Biochemist: Which surface of this bacterial phosphodiesterase does the binder cover?

Structural biologist: It covers one side of the target's N-terminal helix, the face of a neighboring beta sheet and a short loop between strands. The binder is a 94-residue minibinder that lays two helices across this surface. All structures and outcomes here are computed rather than measured, with each effect coming from a comparison of how predicted interfaces are rated.

Biochemist: The target sequence is: MKDTLERYLKRLEELEDIVNSFEAVNKSYAIQAGREVRVFVDSDKVDDYGAAKIAKDIATKIEEELKYPGEIKVNVLRETRSIEYAR

The starting binder is: HNESEKEELEEEIKDLEELEELIKLFEKIKKEMIKDVEESLKEYLKSKEPDEESIEFYEETIEELKKDKRVLGKEFTKQAEEFKKEIERKKAKQ

Predicted complex (target, then binder):
Amino acid sequence: MKDTLERYLKRLEELEDIVNSFEAVNKSYAIQAGREVRVFVDSDKVDDYGAAKIAKDIATKIEEELKYPGEIKVNVLRETRSIEYAR
Amino acid sequence: HNESEKEELEEEIKDLEELEELIKLFEKIKKEMIKDVEESLKEYLKSKEPDEESIEFYEETIEELKKDKRVLGKEFTKQAEEFKKEIERKKAKQ
């Protein structure tokens, strides 16, 4: 049982490492017991086509580097940041 | 052999302690992820025109992280408690 939790935590770390290796990624979170990763990219750096390409490239790298039972969903959101100062 | 049985019990106690530390790490990681997404949503809501799909994406992510923390945390904690009971039973026989 310790081994199951260790494997889960290791999988989270591996997913994080893969996803965060992509320059445009701001944040990522594994959900559904590590079967889905939610990825936040900066909309200033990436348009809709680029977001789709990042999702595909992340999924490809996961397939190449991780050994896992079943599929892992990669879900990308373009995050918009607006900063204003009161003067 | 009494010495061999004592060594096995000591290894089991060590394994339980490591499991308990891993559970604490799991809880901390999930708590930090939930907090991070909650703060990101709060900042996003300050946007000029926050769209509904983005809000749902944040909220769904928070909900799923909370579910993972609750369901998996309960499962691992229950298993640690069962392991502890087994160790205590073996101690009582010595």

Each variant is made from the running best and compared with it. What happens with L65V, in the binder's second helix?

Structural biologist: It is predicted to destabilize the complex severely. Binder Leu65 rests against Ile31 on the target's sheet, and with valine the model cannot place the binder reliably. Valine is shorter and less suited to a helix, so it may fail to reach Ile31 or may unsettle the helix itself. The starting design remains the running best.

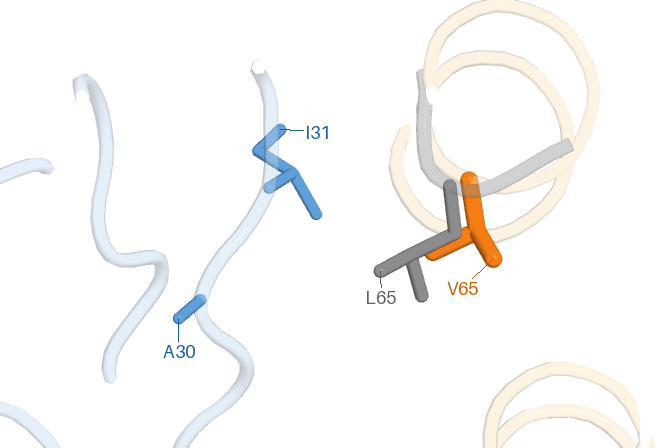
L65V beside target Ala30 and Ile31, with the old side chain in gray, the new one in orange and target residues in blue. Only one of the repeated predictions is pictured each time, with dashes for its possible hydrogen bonds; the text counts only contacts that most of the models share.

Biochemist: What about L25P, in the first helix?

Structural biologist: That variant is far less likely to bind, by the model, and is dropped. Binder Leu25 only grazes target Leu9, yet the proline version has no dependable docked position. Losing so light a contact hardly explains that. Proline lacks the backbone NH that a helix needs, so it probably distorts the helix that lies along the target's own.

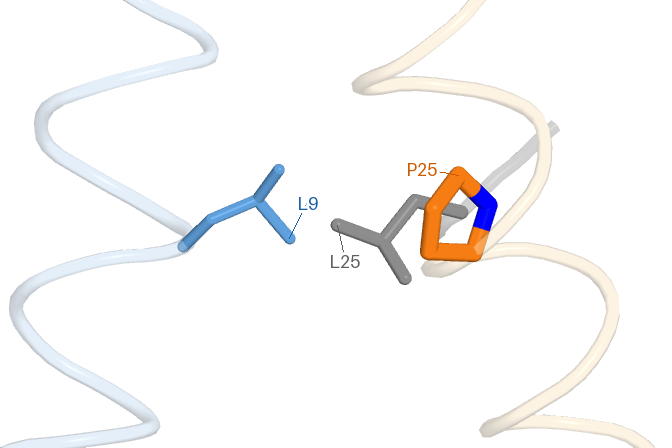
L25P, shown with target Leu9.

Biochemist: How does K30H, further along that helix, compare?

Structural biologist: It is a better predicted binder and becomes the running best. Binder Lys30 donates a hydrogen bond to target Tyr8. Histidine also hydrogen-bonds to that tyrosine and adds close contact with it. A compact, flat ring can offer polar atoms and a packing surface together, which plausibly suits Tyr8 better than a flexible lysine does.

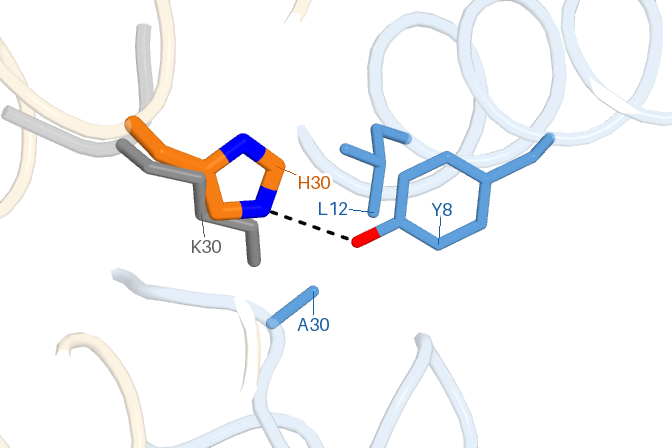
K30H, shown with target Tyr8, Leu12 and Ala30.

Biochemist: With His30 in place, what does D68L do in the second helix?

Structural biologist: The replacement is predicted to be highly damaging and is not kept. Binder Asp68 sits against Gln32 in the target's loop and hydrogen-bonds to the backbone of Gln32 and Ala33. Leucine touches Ala33, but its side chain cannot make those bonds. Binder Leu72 also loses its contacts with target Tyr8 and Ala33. I infer that the aspartate fastens this end of the helix to the loop and helps seat its neighbor.

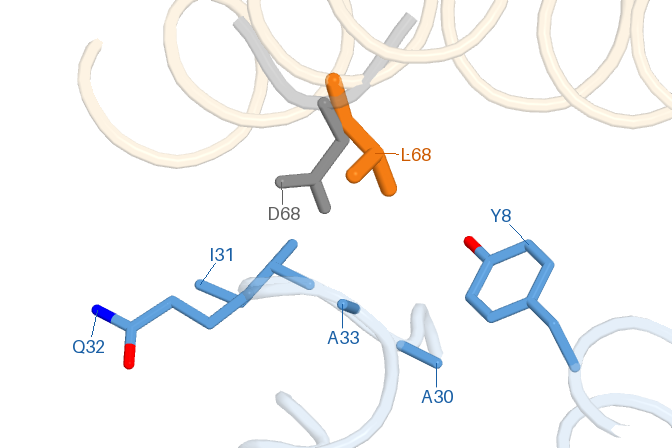
D68L, shown with target Tyr8 and the stretch from Ala30 to Ala33.

Biochemist: And D36F, in the first helix?

Structural biologist: This variant is predicted to bind much more weakly, so the running best stands. In that design, binder Asp36 lies against target Lys27 and Tyr29, forming a salt bridge with the lysine and a hydrogen bond with the tyrosine. Phenylalanine keeps only a glancing contact with Tyr29, and binder Ser40 loses its hydrogen bond to Lys27. A bulky nonpolar ring seems a poor match for this polar spot.

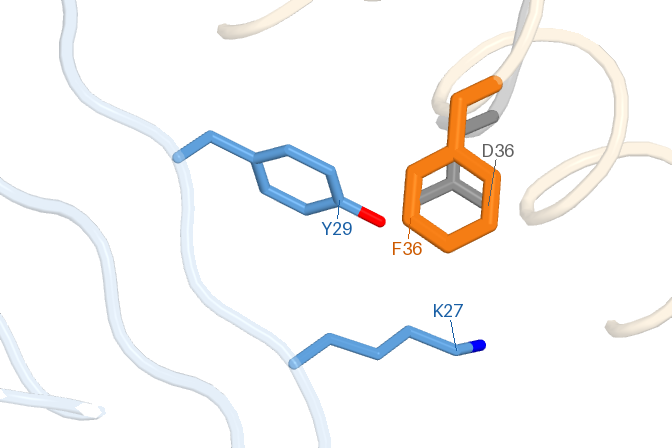
D36F, shown with target Lys27 and Tyr29.

Biochemist: What if the same position takes serine, D36S?

Structural biologist: Serine is predicted to be tolerated, with no real gain, so Asp36 stays. Binder Ser36 gives up the salt bridge to target Lys27 but still touches Tyr29 and hydrogen-bonds to it. The salt bridge therefore looks dispensable. The trouble with phenylalanine is more likely its bulk, the missing bond to Tyr29, or both.

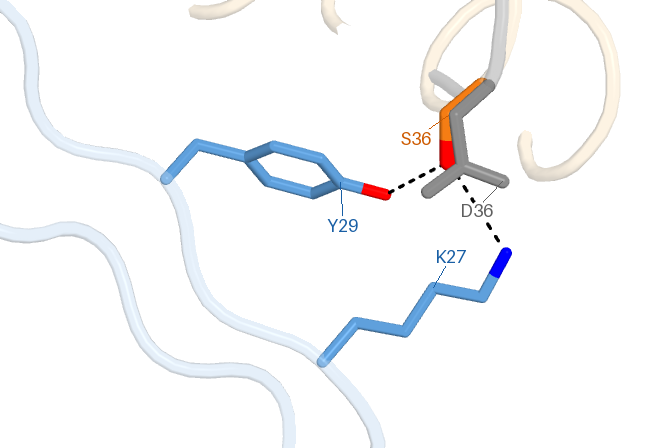
D36S, shown with target Lys27 and Tyr29.

Biochemist: What comes of L72D, in the second helix?

Structural biologist: The result is a much poorer predicted binder, and it is set aside. Binder Leu72 nestles against target Tyr8 and Ala33, where the target's helix meets its loop. Aspartate holds no lasting contact there. Binder Arg70 now touches Ala33, while His30 loses both its hydrogen bond and its packing with Tyr8. A charge is costly to bury against nonpolar groups, which may be why the binder shifts.

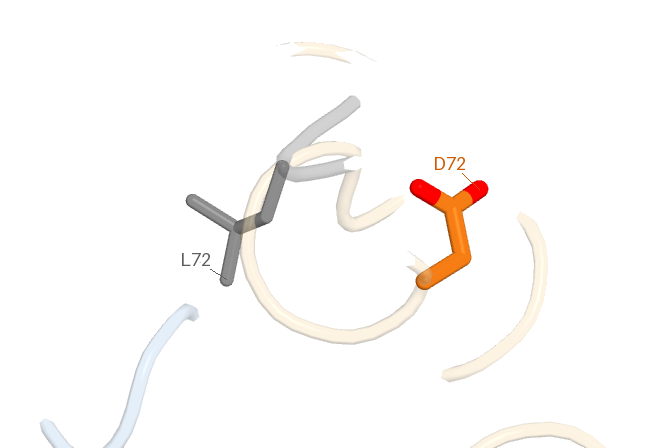
L72D, with the old binder laid onto the new pose and no target residue near enough to be drawn.

Biochemist: How does F57Y, earlier in that helix, fare?

Structural biologist: Predicted binding is essentially unchanged, and Phe57 is retained. This binder ring lies on the sheet among target Arg38, Phe40, Asn75 and Leu77, and the residue has a backbone hydrogen bond with Arg38. Tyrosine preserves all of that and adds a hydrogen bond to the backbone of Asn75, though binder Thr61 stops packing against Arg38. The shared ring appears to do the work, and the extra bond brings no net benefit.

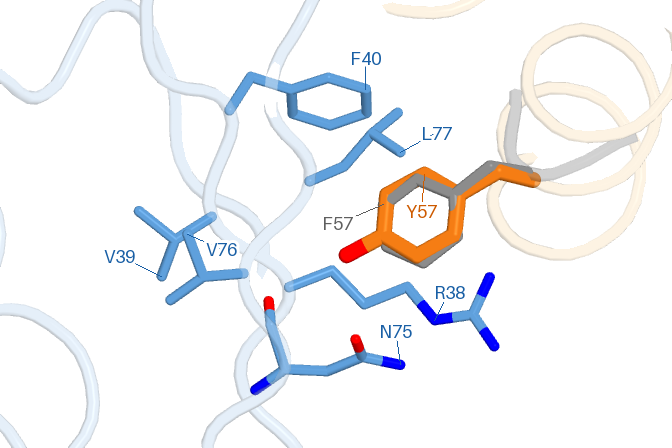
F57Y, shown with target Arg38, Phe40, Asn75, Leu77 and their neighbors.

Biochemist: And at the adjacent position, Y58K?

Structural biologist: Lysine is predicted to stabilize the complex, and this variant, carrying His30 and Lys58, is the new running best. Binder Tyr58 contacts target Phe40 and Glu79 and hydrogen-bonds to the glutamate. Lysine still lies against Phe40 but forms a salt bridge with Glu79. Its hydrocarbon stem suits the ring and its charged tip suits the acid. That pairing probably accounts for the gain, which comes even though binder Ser40 loses its hydrogen bond to target Lys27.

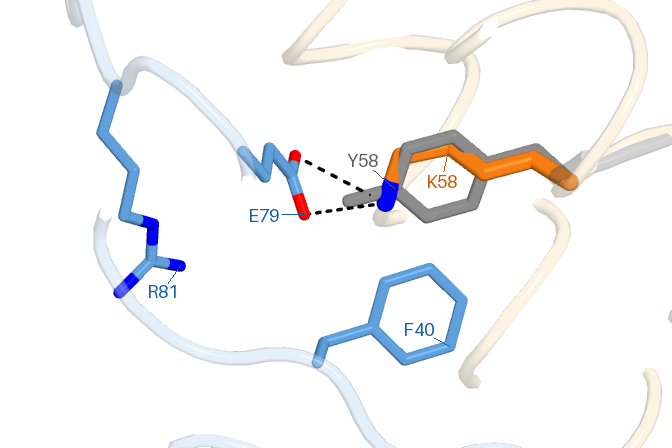
Y58K, shown with target Phe40, Glu79 and Arg81.

Biochemist: On that background, what does L19M do in the first helix?

Structural biologist: It makes no appreciable difference to predicted binding and is not carried forward. Binder Leu19 leans on target Lys2, whereas methionine leans on Met1. One nonpolar contact is traded for another at the target's N-terminus, which seems to accommodate either shape.

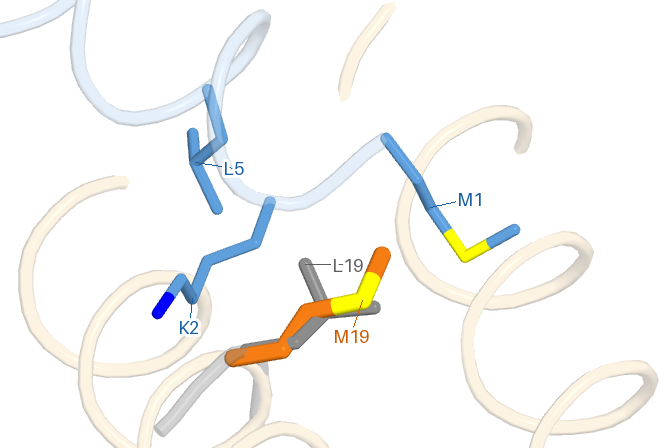
L19M, shown with target Met1, Lys2 and Leu5.

Biochemist: What is the outcome of D36E?

Structural biologist: Glutamate is predicted to be tolerated, without displacing the running best. Although it keeps the negative charge, binder Glu36 does not keep the salt bridge to target Lys27. It does retain the contact and hydrogen bond with Tyr29. Aspartate, serine and glutamate all make that bond and fare alike, while phenylalanine lacks it and fares far worse, so a polar partner for Tyr29 looks like the preference here.

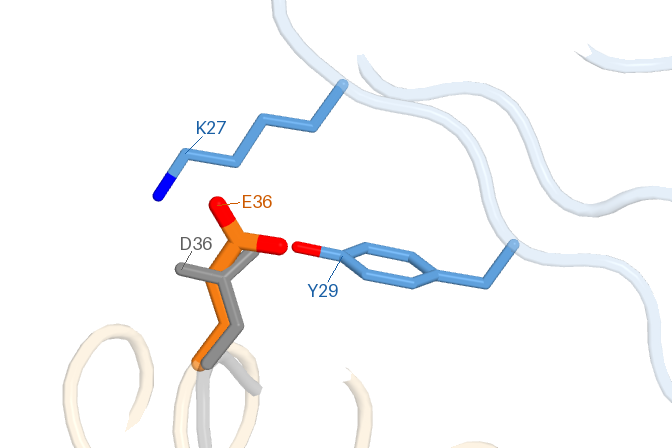
D36E, shown with target Lys27 and Tyr29.

Biochemist: How does D68L behave now that Lys58 is present?

Structural biologist: It is again predicted to bind more weakly, by a clear margin though a smaller one, and Asp68 stays. Leucine touches target Ala33 but forfeits the hydrogen bonds to the loop backbone, and binder Leu72 again comes away from Tyr8 and Ala33. Binder Asp15 also loses its salt bridge with target Lys2. The same local losses on both backgrounds support the idea that Asp68 is an anchor.

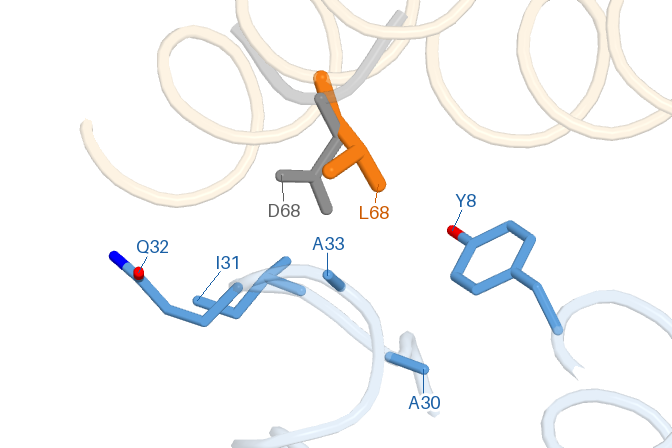
D68L in the Lys58 background, shown with target Tyr8, Gln32, Ala33 and nearby residues.

Biochemist: What about E63A, in the second helix?

Structural biologist: The variant is about as likely to bind, by the model, and is not adopted. Neither glutamate nor alanine at this binder position has a persistent contact with the target. Both are comfortable in a helix, so there is little reason for the interface to respond.

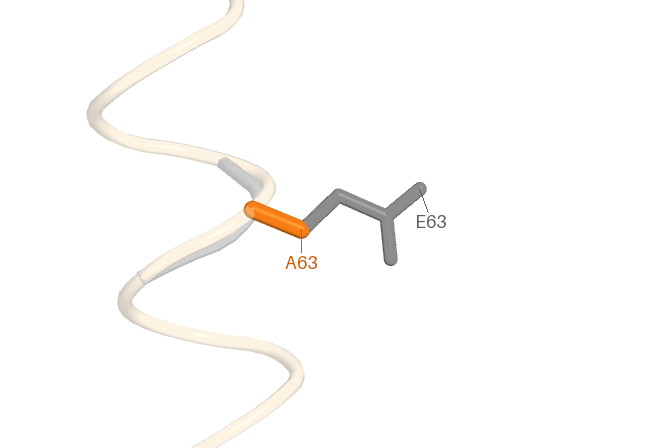
E63A, with no target residue close enough to be drawn.

Biochemist: And Y44E, toward the end of the first helix?

Structural biologist: It is predicted to be neutral, leaving the running best as it is. Binder Tyr44 rests against target Glu79, while glutamate finds no stable partner. The salt bridge from binder Asp15 to target Lys2 disappears too, a distant change that the local contacts do not explain. Neither loss seems to cost much.

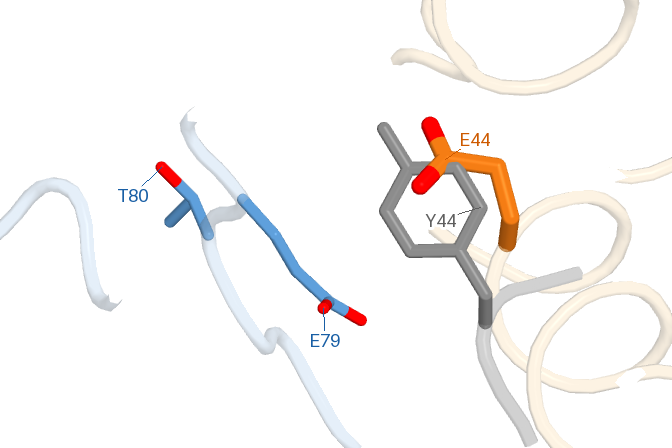
Y44E, shown with target Glu79 and Thr80.

Biochemist: What does phenylalanine do there, in Y44F?

Structural biologist: The complex is predicted to be about as stable as before, so Tyr44 remains. Without the hydroxyl, the binder's ring only skims target Glu79 and Thr80. Since tyrosine, phenylalanine and glutamate perform similarly, this position probably contributes little.

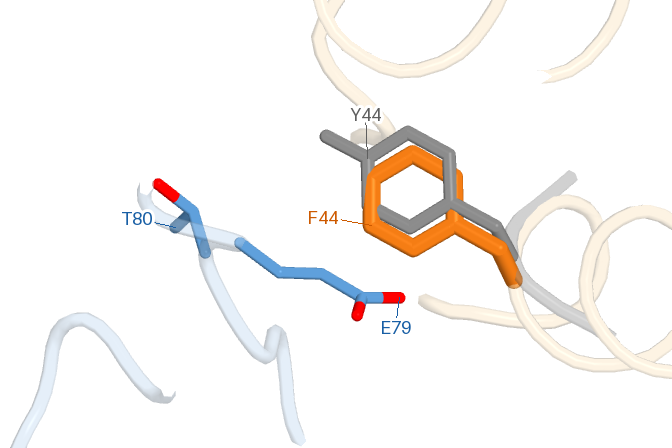
Y44F, shown with target Glu79 and Thr80.

Biochemist: How about F83Y, late in the second helix?

Structural biologist: It is neither a better nor a poorer predicted binder, and Phe83 is kept. The binder's phenylalanine touches target Met1, and tyrosine does not hold that contact. Chain ends are often mobile, which could explain why the loss matters so little.

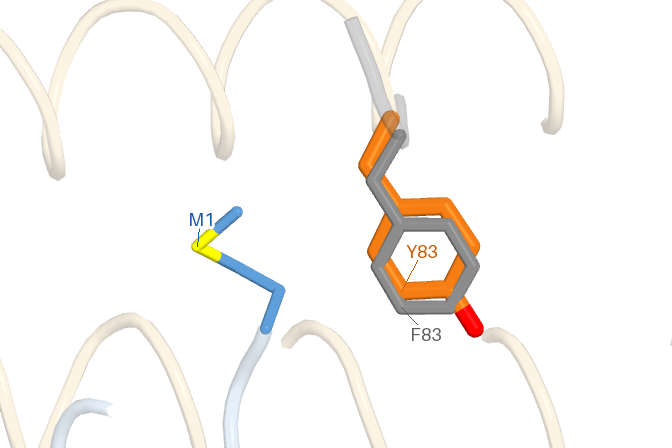
F83Y, shown with target Met1.

Biochemist: What happens with K48L, in the loop between the helices?

Structural biologist: The replacement is predicted to be tolerated but offers no advantage, so it is not taken up. Binder Lys48 just brushes target Ser82. Leucine settles against that serine, and the two backbones form a hydrogen bond. The contacts alone do not explain why this earns nothing, though they lie at the rim of the site, where water may compete well.

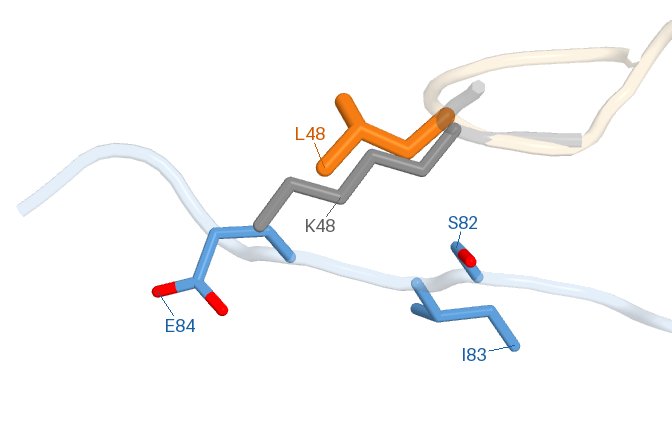
K48L, shown with target Ser82, Ile83 and Glu84.

Biochemist: Which design comes out best overall?

Structural biologist: The one carrying K30H and Y58K. It is a far better predicted binder than the starting design, and its interface is modelled with confidence.

Its sequence is: HNESEKEELEEEIKDLEELEELIKLFEKIHKEMIKDVEESLKEYLKSKEPDEESIEFKEETIEELKKDKRVLGKEFTKQAEEFKKEIERKKAKQ

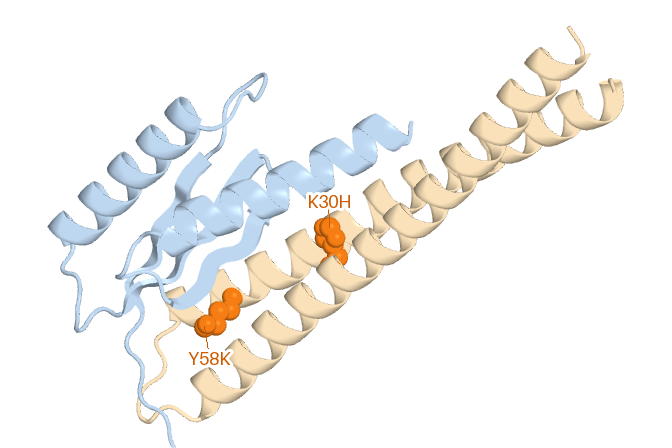
The whole final complex, with the target in pale blue, the binder in pale orange and the side chains changed by K30H and Y58K as orange spheres.

Biochemist: So what does this target want from a binder?

Structural biologist: The predictions favor nonpolar packing held in place by well-positioned polar groups. Along the target's helix, binder Leu22, Phe26 and Phe76 cover Leu5 and its neighbors, though no variant tests them. Target Tyr8 is well served by histidine at binder position 30, which both bonds and packs, and by leucine at 72. At the loop, aspartate at 68 engages the backbone of target Gln32 and Ala33.

On the sheet, the predictions favor leucine at binder position 65 against target Ile31, an aromatic ring at 57 among Arg38, Phe40 and Leu77, and lysine at 58 to span Phe40 and Glu79. Position 36 does well with a polar side chain that can hydrogen-bond to target Tyr29. Binder positions 19, 44, 48, 63 and 83 accept the replacements tried, but gain nothing from them.

The changes to avoid, by these predictions, are proline within the first helix at 25, the shorter, beta-branched valine at 65, a negative charge at 72, and nonpolar side chains that remove the hydrogen bonds at 36 or 68.